# Designing a minibinder against Metk_1

The target is the Metk_1 protein from Plakobranchidae, or possibly one domain of it.

Target sequence: MNTLCKTEVVSMWLQMWPESLYRIRHRVWRPLVLQFAMAKFGHYVYIEPGRFVFKQGIKDYIAASRKHGVLFGGKQVKHSSYVVTNPHMYTFLMTNERKLQATPHFEFNLAVIHNTRRVKHEFMRYLVSCALEEYCIAPPGSKVSCDLNMGNNKKYARCHRYDESAINLILNRWHNYQPREYLLRDGITRPFDGKDMAAMVKVCNGSRKDEM

The starting binder has 69 residues: MDDEIEALKQALEALQDSDDDTPAEVAPAIILTPNENGKLEATAVKVKLKLDDDGNPVIRLTLTTVTIN

Folding the sequences together gives this model.
Amino acid sequence: MNTLCKTEVVSMWLQMWPESLYRIRHRVWRPLVLQFAMAKFGHYVYIEPGRFVFKQGIKDYIAASRKHGVLFGGKQVKHSSYVVTNPHMYTFLMTNERKLQATPHFEFNLAVIHNTRRVKHEFMRYLVSCALEEYCIAPPGSKVSCDLNMGNNKKYARCHRYDESAINLILNRWHNYQPREYLLRDGITRPFDGKDMAAMVKVCNGSRKDEM
Amino acid sequence: MDDEIEALKQALEALQDSDDDTPAEVAPAIILTPNENGKLEATAVKVKLKLDDDGNPVIRLTLTTVTIN
């Protein structure tokens, strides 16, 4: 089997980026990667290895999901997005505090994203604007460790989930706090297998010296 | 002297030094797309914070694309 590997380096200049970018490895990176991928590839699936992979039929699923715009496949955790989000962010993104307290929070591991005017308008511009604004993406006092109070979705845990928080808030604001409108449907993914990651990436690493 | 530029340089150097050997919160991202021939392409995205030749901060994306199937 002949495998073609193409390597490309892209530089994005940090003119107005928040200082938190320089100390937080990937929190600004995911929104920027999502925007870049939308511009470069159009309609795509974003995967963070280690959780889930798509089953067969992913090409057809990408085509069939176009009208949804953005579908989200992260793990649901036991608390609301309110519990783990710095109040400055949901104020900046003009989200409803009371409705956030009633919505579950999802980890961001997997998404189907379509390059449509609606996705640009309702999702991507808010996500990127927040990522480029320190008082949105990483407001003062933000930290990773939480003071969780199990079962209390109305008690802020004095922590923050950065770009993951922004994604949850924006999807909920866009869909009027109805997760069923943006969640991936059951049966399209399977649990991660360690061999899946190696197979997807290993090909280029193992043949790099012989590629043209 | 710009204290913000110096802090950026220090943060970028610390991030580069620790990213190579330190477990990340997020592994490299994978982008899957159908190509014009109906096959899947997988693009691994590695993100680095760097300074360019003039000392300006940049984000570098290294994209490695492989055709699947």
């Amino acid at each position: 089997m002949n495998t073609l590997c193409k390597t490309e380096v892209v530089s994005m200049w940090l003119q107005m980026w928040p200082e938190s970018l320089y100390r937080i490895r990937h929190r600004v990176w995911r929104p920027l990667v999502l925007q870049f991928a939308m511009a470069k590839f159009g309609h795509y699936v974003y995967i963070e290895p280690g959780r889930f992979v798509f089953k067969q039929g992913i090409k057809d699923y990408i085509a069939a999901s176009r009208k949804h715009g953005v579908l989200f496949g992260g793990k649901q955790v036991k608390h609301s997005s309110y519990v783990v989000t710095n109040p400055h962010m949901y104020t900046f993104l003009m989200t409803n505090e009371r409705k956030l307290q009633a919505t579950p929070h999802f980890e961001f591991n997997l998404a189907v994203i379509h390059n449509t005017r609606r996705v640009k308008h309702e999702f991507m511009r808010y996500l990127v604007s927040c990522a480029l604004e320190e008082y949105c993406i990483a407001p003062p006092g933000s930290k990773v460790s939480c003071d969780l109070n199990m079962g209390n979705n109305k008690k802020y845990a004095r922590c923050h989930r950065y770009d993951e928080s922004a994604i949850n808030l924006i999807l909920n604001r866009w869909h009027n706090y109805q997760p069923r409108e943006y969640l991936l449907r059951d049966g399209i993914t399977r649990p991660f297998d360690g061999k899946d990651m190696a197979a997807m990436v290993k090909v280029c690493n193992g043949s790099r010296k012989d590629e043209m | 002297m710009d204290d913000e530029i110096e802090a950026l340089k220090q943060a970028l150097e610390a991030l580069q030094d620790s990213d190579d050997d330190t477990p990340a919160e997020v592994a490299p991202a994978i982008i899957l797309t159908p190509n014009e021939n109906g096959k899947l392409e997988a693009t691994a995205v590695k993100v680095k914070l760097k300074l360019d030749d003039d000392g300006n901060p940049v984000i570098r994306l290294t994209l490695t694309t492989v055709t699947i199937n």

The site includes two stretches of target strand, Cys5 to Leu14 and His43 to Ile47, and helical residues such as Trp29, Phe36 and Phe41. The binder's first and third strands pair with these stretches through backbone hydrogen bonds. All structures and binding effects here are computed by a model, not measured.

## Design 1

Problem: Binder Ile59 touches target Met12, Leu14 and Trp17, binder Leu61 touches target Met12 and Phe36, and binder Val66 touches target Val203. What do I59M, L61W and V66F do together?

Solution: Predicted binding is weaker than for the starting design, which stays the best so far. The model cannot place the binder reliably. Two much larger rings may crowd the interface, but no single mutation can be blamed.

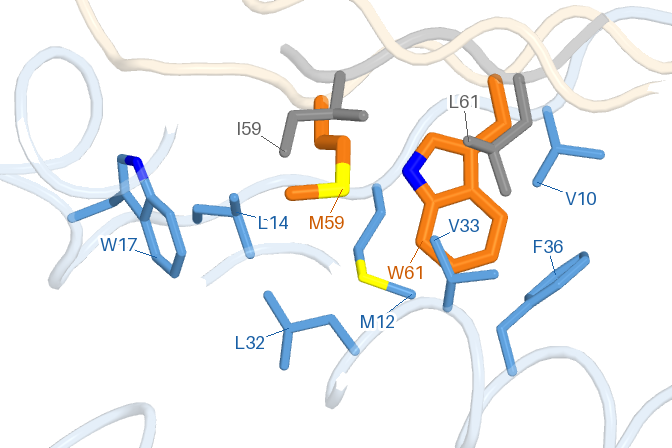
L61W and I59M near target Met12, Leu14, Trp17 and Phe36, with old side chains gray, new ones orange and target residues blue. Dashes in these pictures mark polar contacts in a single prediction; some don't hold up in repeat predictions, and the text doesn't count them.

## Design 2

Problem: Binder Leu63 makes a backbone hydrogen bond with target Glu8 and lies against target Glu8, Phe36 and Lys40. How does L63I fare?

Solution: The modelled interaction gets far weaker, and no dependable pose emerges. Isoleucine is as large and hydrophobic as leucine but branches nearer the backbone, so shape probably matters here.

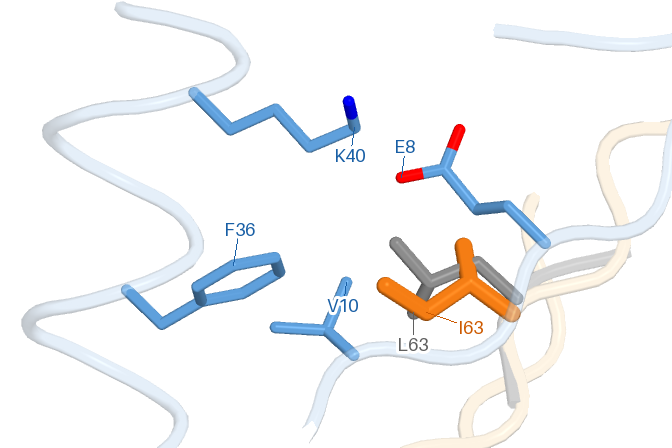
L63I with target Glu8, Val10, Phe36 and Lys40.

## Design 3

Problem: Binder Ala11 has no steady target contact, binder Leu49 meets target Leu21 and Tyr22, and binder Leu63 meets target Glu8, Phe36 and Lys40. What follows from A11V, L49I and L63A?

Solution: This is a much poorer predicted binder, with an uncertain placement. Shortening Leu63 plausibly leaves a gap, though this design cannot separate the three effects.

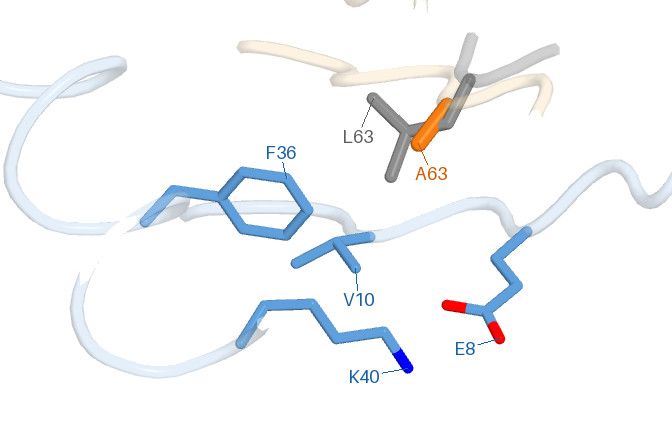
L63A with target Glu8, Val10, Phe36 and Lys40.

## Design 4

Problem: Binder Thr65 pairs with target Lys6 through the backbone. What is the effect of T65D?

Solution: Predicted binding is weaker. Asp65 keeps the hydrogen bond but forms no salt bridge with the lysine. The pose shifts, separating binder Ile31 from target Ala37 and binder Ile59 from target Met12. Aspartate suits strands less well than threonine, which may unsettle the pairing.

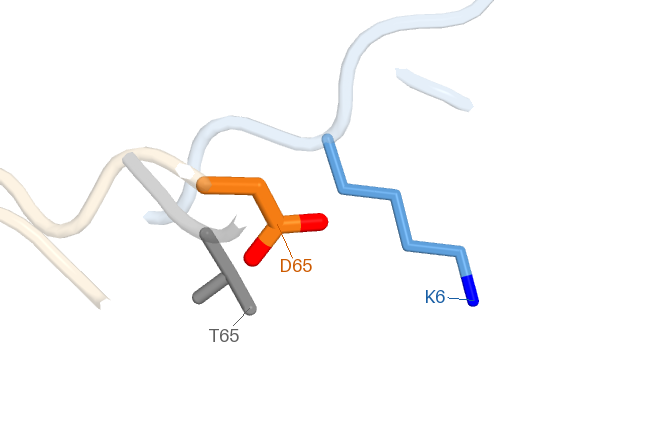
T65D beside target Lys6.

## Design 5

Problem: Binder Glu4 and Glu25 have no steady target contacts, while binder Leu32 pairs with target Val45 and touches target Ile47. What do E4Q, E25G and L32E bring?

Solution: By the model, this design is far less likely to bind, and its pose is unresolved. A charge among hydrophobic side chains is costly, making L32E a plausible but unproven cause.

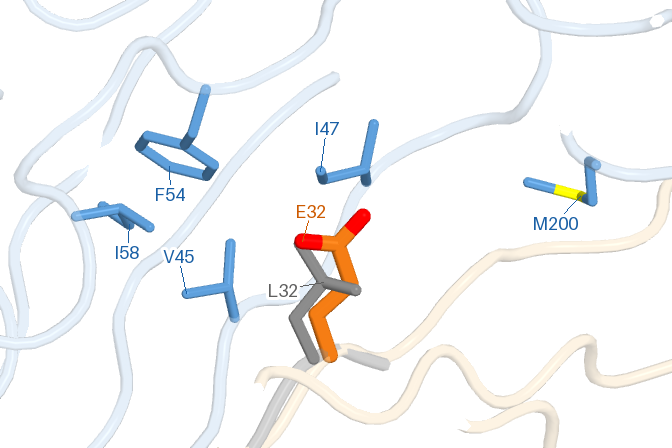
L32E with target Val45, Ile47, Phe54 and Ile58.

## Design 6

Problem: Binder Glu25 has no steady contact, binder Ile31 rests against target Ala37, Phe41, Tyr44 and Tyr46, and binder Val47 touches target Trp29. How do E25H, I31H and V47L affect binding?

Solution: Predicted binding is much weaker, with no trustworthy pose. Polar histidine may fit the largely aromatic patch less well than isoleucine, although the other mutations could contribute.

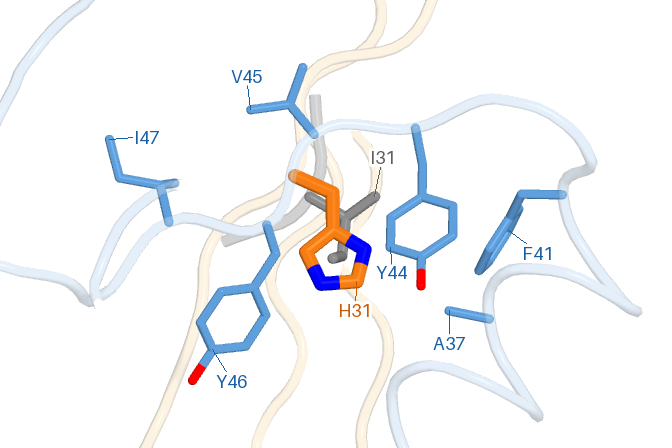
I31H among target Ala37, Phe41, Tyr44 and Tyr46.

## Design 7

Problem: Binder Leu63 contacts target Glu8, Phe36 and Lys40. What does L63A do alone?

Solution: The modelled interaction gets far weaker, and the binder's position is uncertain. This mutation is therefore enough to produce a loss like that of design 3. Alanine probably cannot fill the space between Phe36 and the nonpolar stems of Glu8 and Lys40.

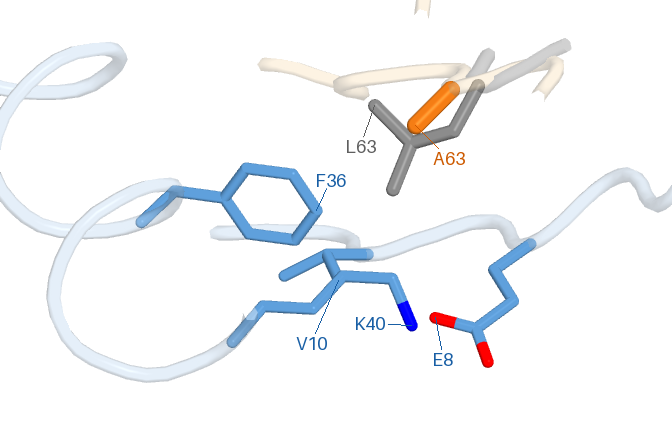
L63A beside target Glu8, Val10, Phe36 and Lys40.

## Design 8

Problem: Binder Ser18 has no steady contact, binder Leu63 meets target Glu8, Phe36 and Lys40, and binder Val66 meets target Val203. What comes of S18Y, L63I and V66A?

Solution: The result is a far poorer predicted binder that the model cannot dock convincingly. L63I alone behaves similarly, so its companions evidently fail to compensate.

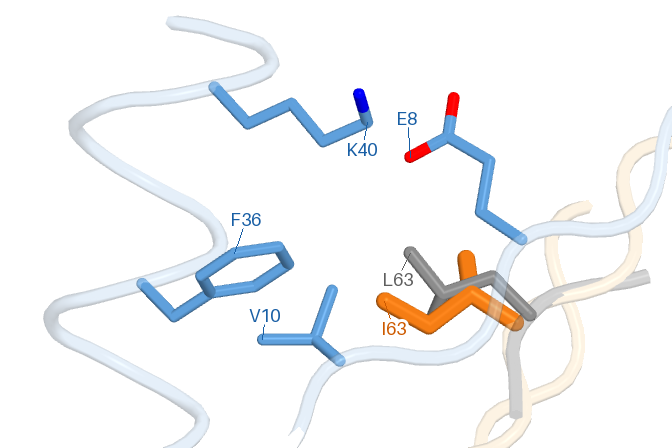
L63I beside target Glu8, Val10, Phe36 and Lys40.

## Design 9

Problem: Binder Ile30, Leu32 and Leu61 pair with target Ile47, Val45 and Val10, respectively. They also touch target Pro49 (Ile30), Ile47 (Leu32), and Met12 and Phe36 (Leu61). What happens with I30F, L32M and L61D?

Solution: Predicted binding is far weaker, and no reliable arrangement appears. The charge of Asp61 in hydrophobic surroundings is a likely burden, but it is not tested alone.

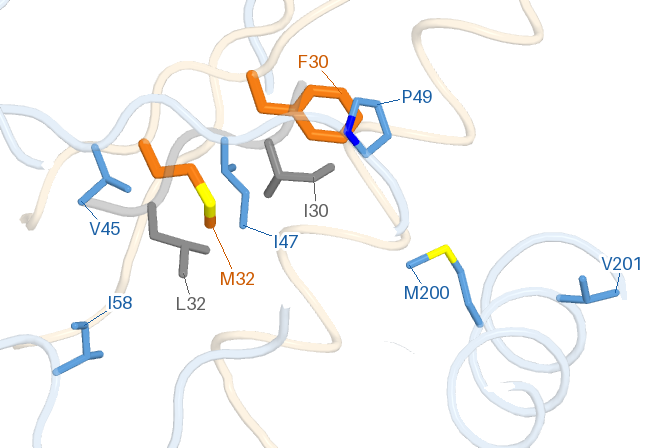
I30F and L32M near target Val45, Ile47, Pro49 and Ile58.

## Design 10

Problem: Binder Glu4, in the first helix, has no steady target contact. What does E4D change?

Solution: The modelled interaction gets stronger, and this replaces the starting design as the best so far. Asp4 has no steady contact either, but binder Val26 gains target Ile24 and Trp29, and binder Leu49 gains target Ile24. The effect seems indirect, and the contacts do not show how it arises.

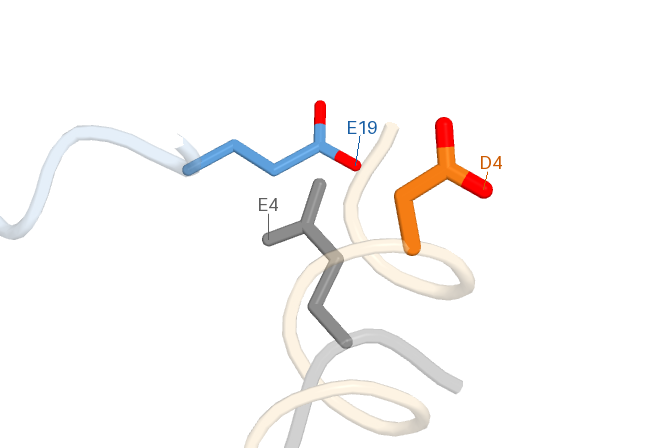
E4D with target Glu19.

## Design 11

Problem: With Asp4 in place, binder Ile5 has no steady contact, binder Thr33 touches target Phe41 and Tyr44, and binder Pro34 touches target Lys59 and Ile62. How do I5E, T33S and P34I fare?

Solution: This is a better predicted binder, and all three mutations carry forward. Glu5 has no steady contact, Ser33 keeps only Phe41, and Ile34 keeps proline's partners. Binder Ile30 exchanges target Pro49 for Phe192, binder Val26 loses target Ile24, and binder Pro57 loses a hydrogen bond to target Trp17. Replacing proline may favor the strand, but these mixed changes give no clear explanation.

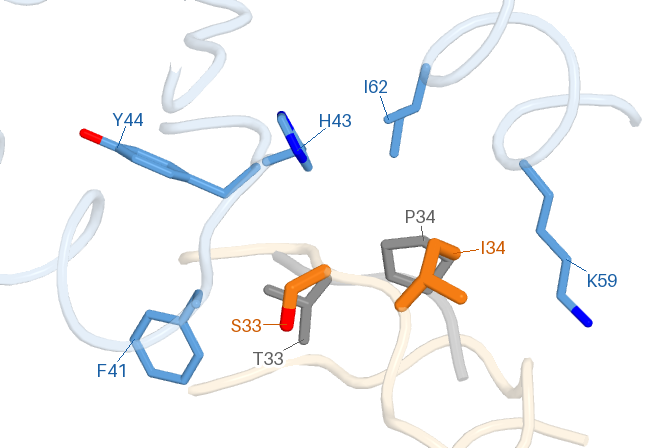
T33S and P34I near target Phe41, Tyr44, Lys59 and Ile62.

## Design 12

Problem: In the best design so far, binder Pro57 touches target Leu14 and Tyr22. What does P57K do?

Solution: Predicted binding is about the same, so Pro57 stays. Lys57 makes a backbone hydrogen bond with target Leu14 and a salt bridge with target Glu19, and still touches Tyr22. As the pose shifts, binder Val66 gains target Val203, but binder Ile30 loses target Phe192 and Met197, and binder Ile31 loses target Tyr46. Gains and losses may cancel.

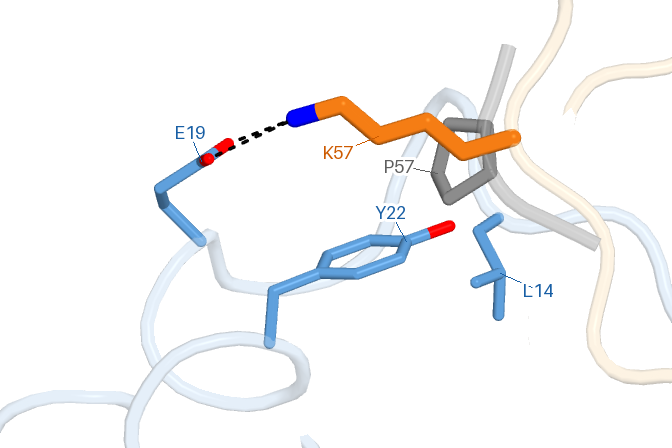
P57K with target Leu14, Glu19 and Tyr22.

## Design 13

Problem: Binder Ala29 touches target Tyr46, binder Leu32 touches target Ile47 and Ile58, and binder Ile59 touches target Met12 and Leu14. What results from A29V, L32F and I59M?

Solution: By the model, this design is more likely to bind, and it becomes the best so far. Val29 adds target Trp29, Phe32 keeps the same partners, and Met59 exchanges target Leu14 for target Leu32. The backbone bonds at binder positions 32 and 59 persist. The pose shifts, bringing binder Leu40 to target Lys59, while contacts with target Phe192, Met200 and Cys204 disappear. Fuller hydrophobic packing may explain the gain, which belongs to the three mutations jointly.

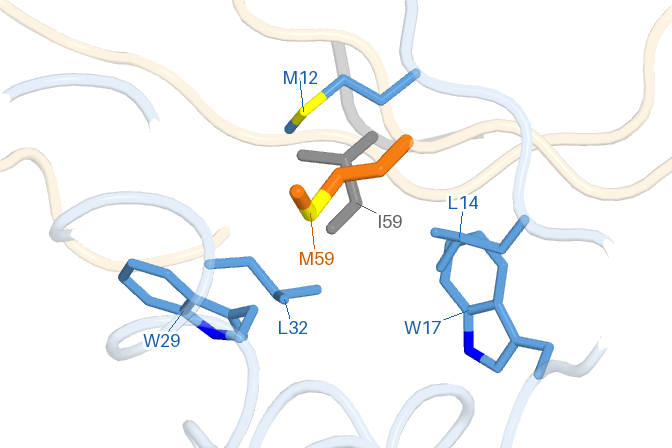
I59M with target Met12, Leu14, Trp17, Trp29 and Leu32.

## Design 14

Problem: Binder Ile68, near the chain's end, has no steady target contact. How does I68L compare?

Solution: The modelled interaction is essentially unchanged, and Ile68 stays. The pose shifts and binder Val29 loses target Trp29. Leu68 also lacks a steady partner, which probably explains why the swap matters little.

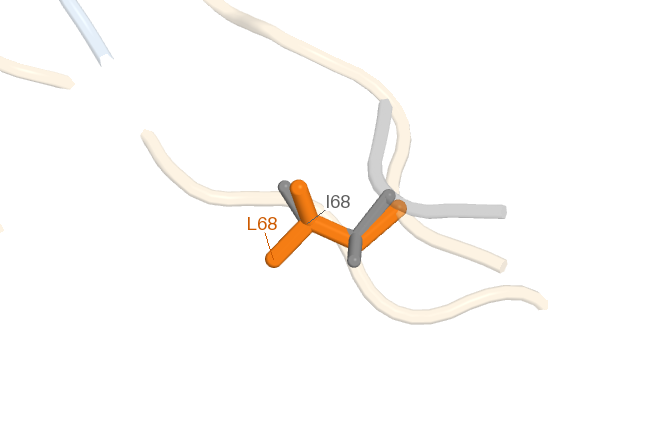
I68L, with no target residue close enough to draw.

## Design 15

Problem: Binder Asp2, in the first helix, has no steady target contact. What is the effect of D2V?

Solution: Predicted binding stays about level, so Asp2 is retained. Val2 finds no steady contact either, suggesting that this position contributes little to the interface.

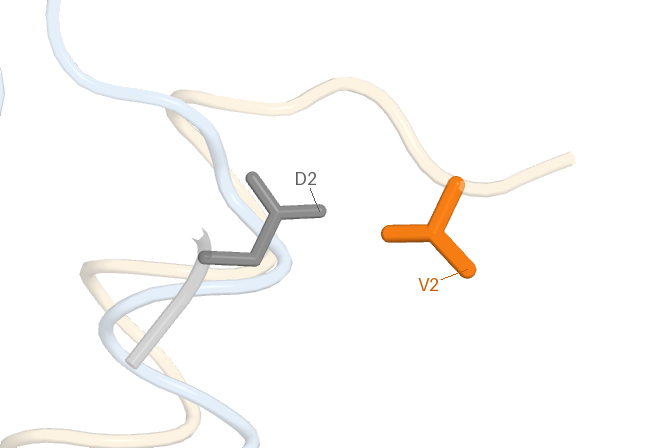
D2V, with the old binder laid onto the new pose and no target residue close enough to draw.

## The best design and what the target wants

Design 13 is the best overall, a far better predicted binder than the start, with a confidently modelled interface. It carries E4D, I5E, A29V, L32F, T33S, P34I and I59M.

Final sequence: MDDDEEALKQALEALQDSDDDTPAEVAPVIIFSINENGKLEATAVKVKLKLDDDGNPVMRLTLTTVTIN

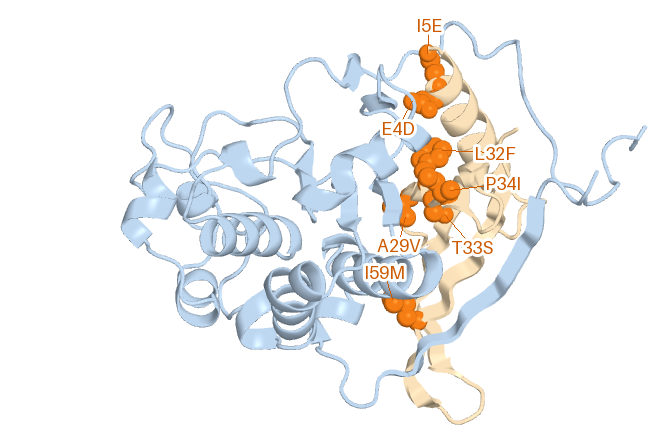
The final complex, with the target pale blue, the binder pale orange and side chains that differ from the start as orange spheres.

The predictions favor a binder that pairs with both target strands. Binder positions 30 and 32 bond to target Ile47 and Val45, while binder positions 59, 61, 63, 65 and 67 bond to target Met12, Val10, Glu8, Lys6 and Leu4.

Hydrophobic side chains accompany that pairing. The clearest preference is for leucine at binder position 63, against target Phe36, where both isoleucine and alanine sharply weaken predicted binding. The best design also sets Ile31 against target Phe41, Tyr44 and Tyr46, and Leu61 against target Phe36. Binder Val29, Phe32 and Met59 are favored as a group, as are Glu5, Ser33 and Ile34, although Glu5 ends up near the like charge of target Asp193. Binder Asp4 helps in the model without a steady contact.

The predictions favor threonine over aspartate at binder position 65. They also argue against polar or charged residues at binder positions 31, 32 and 61, and tryptophan at 61, though that evidence comes only from combined mutations.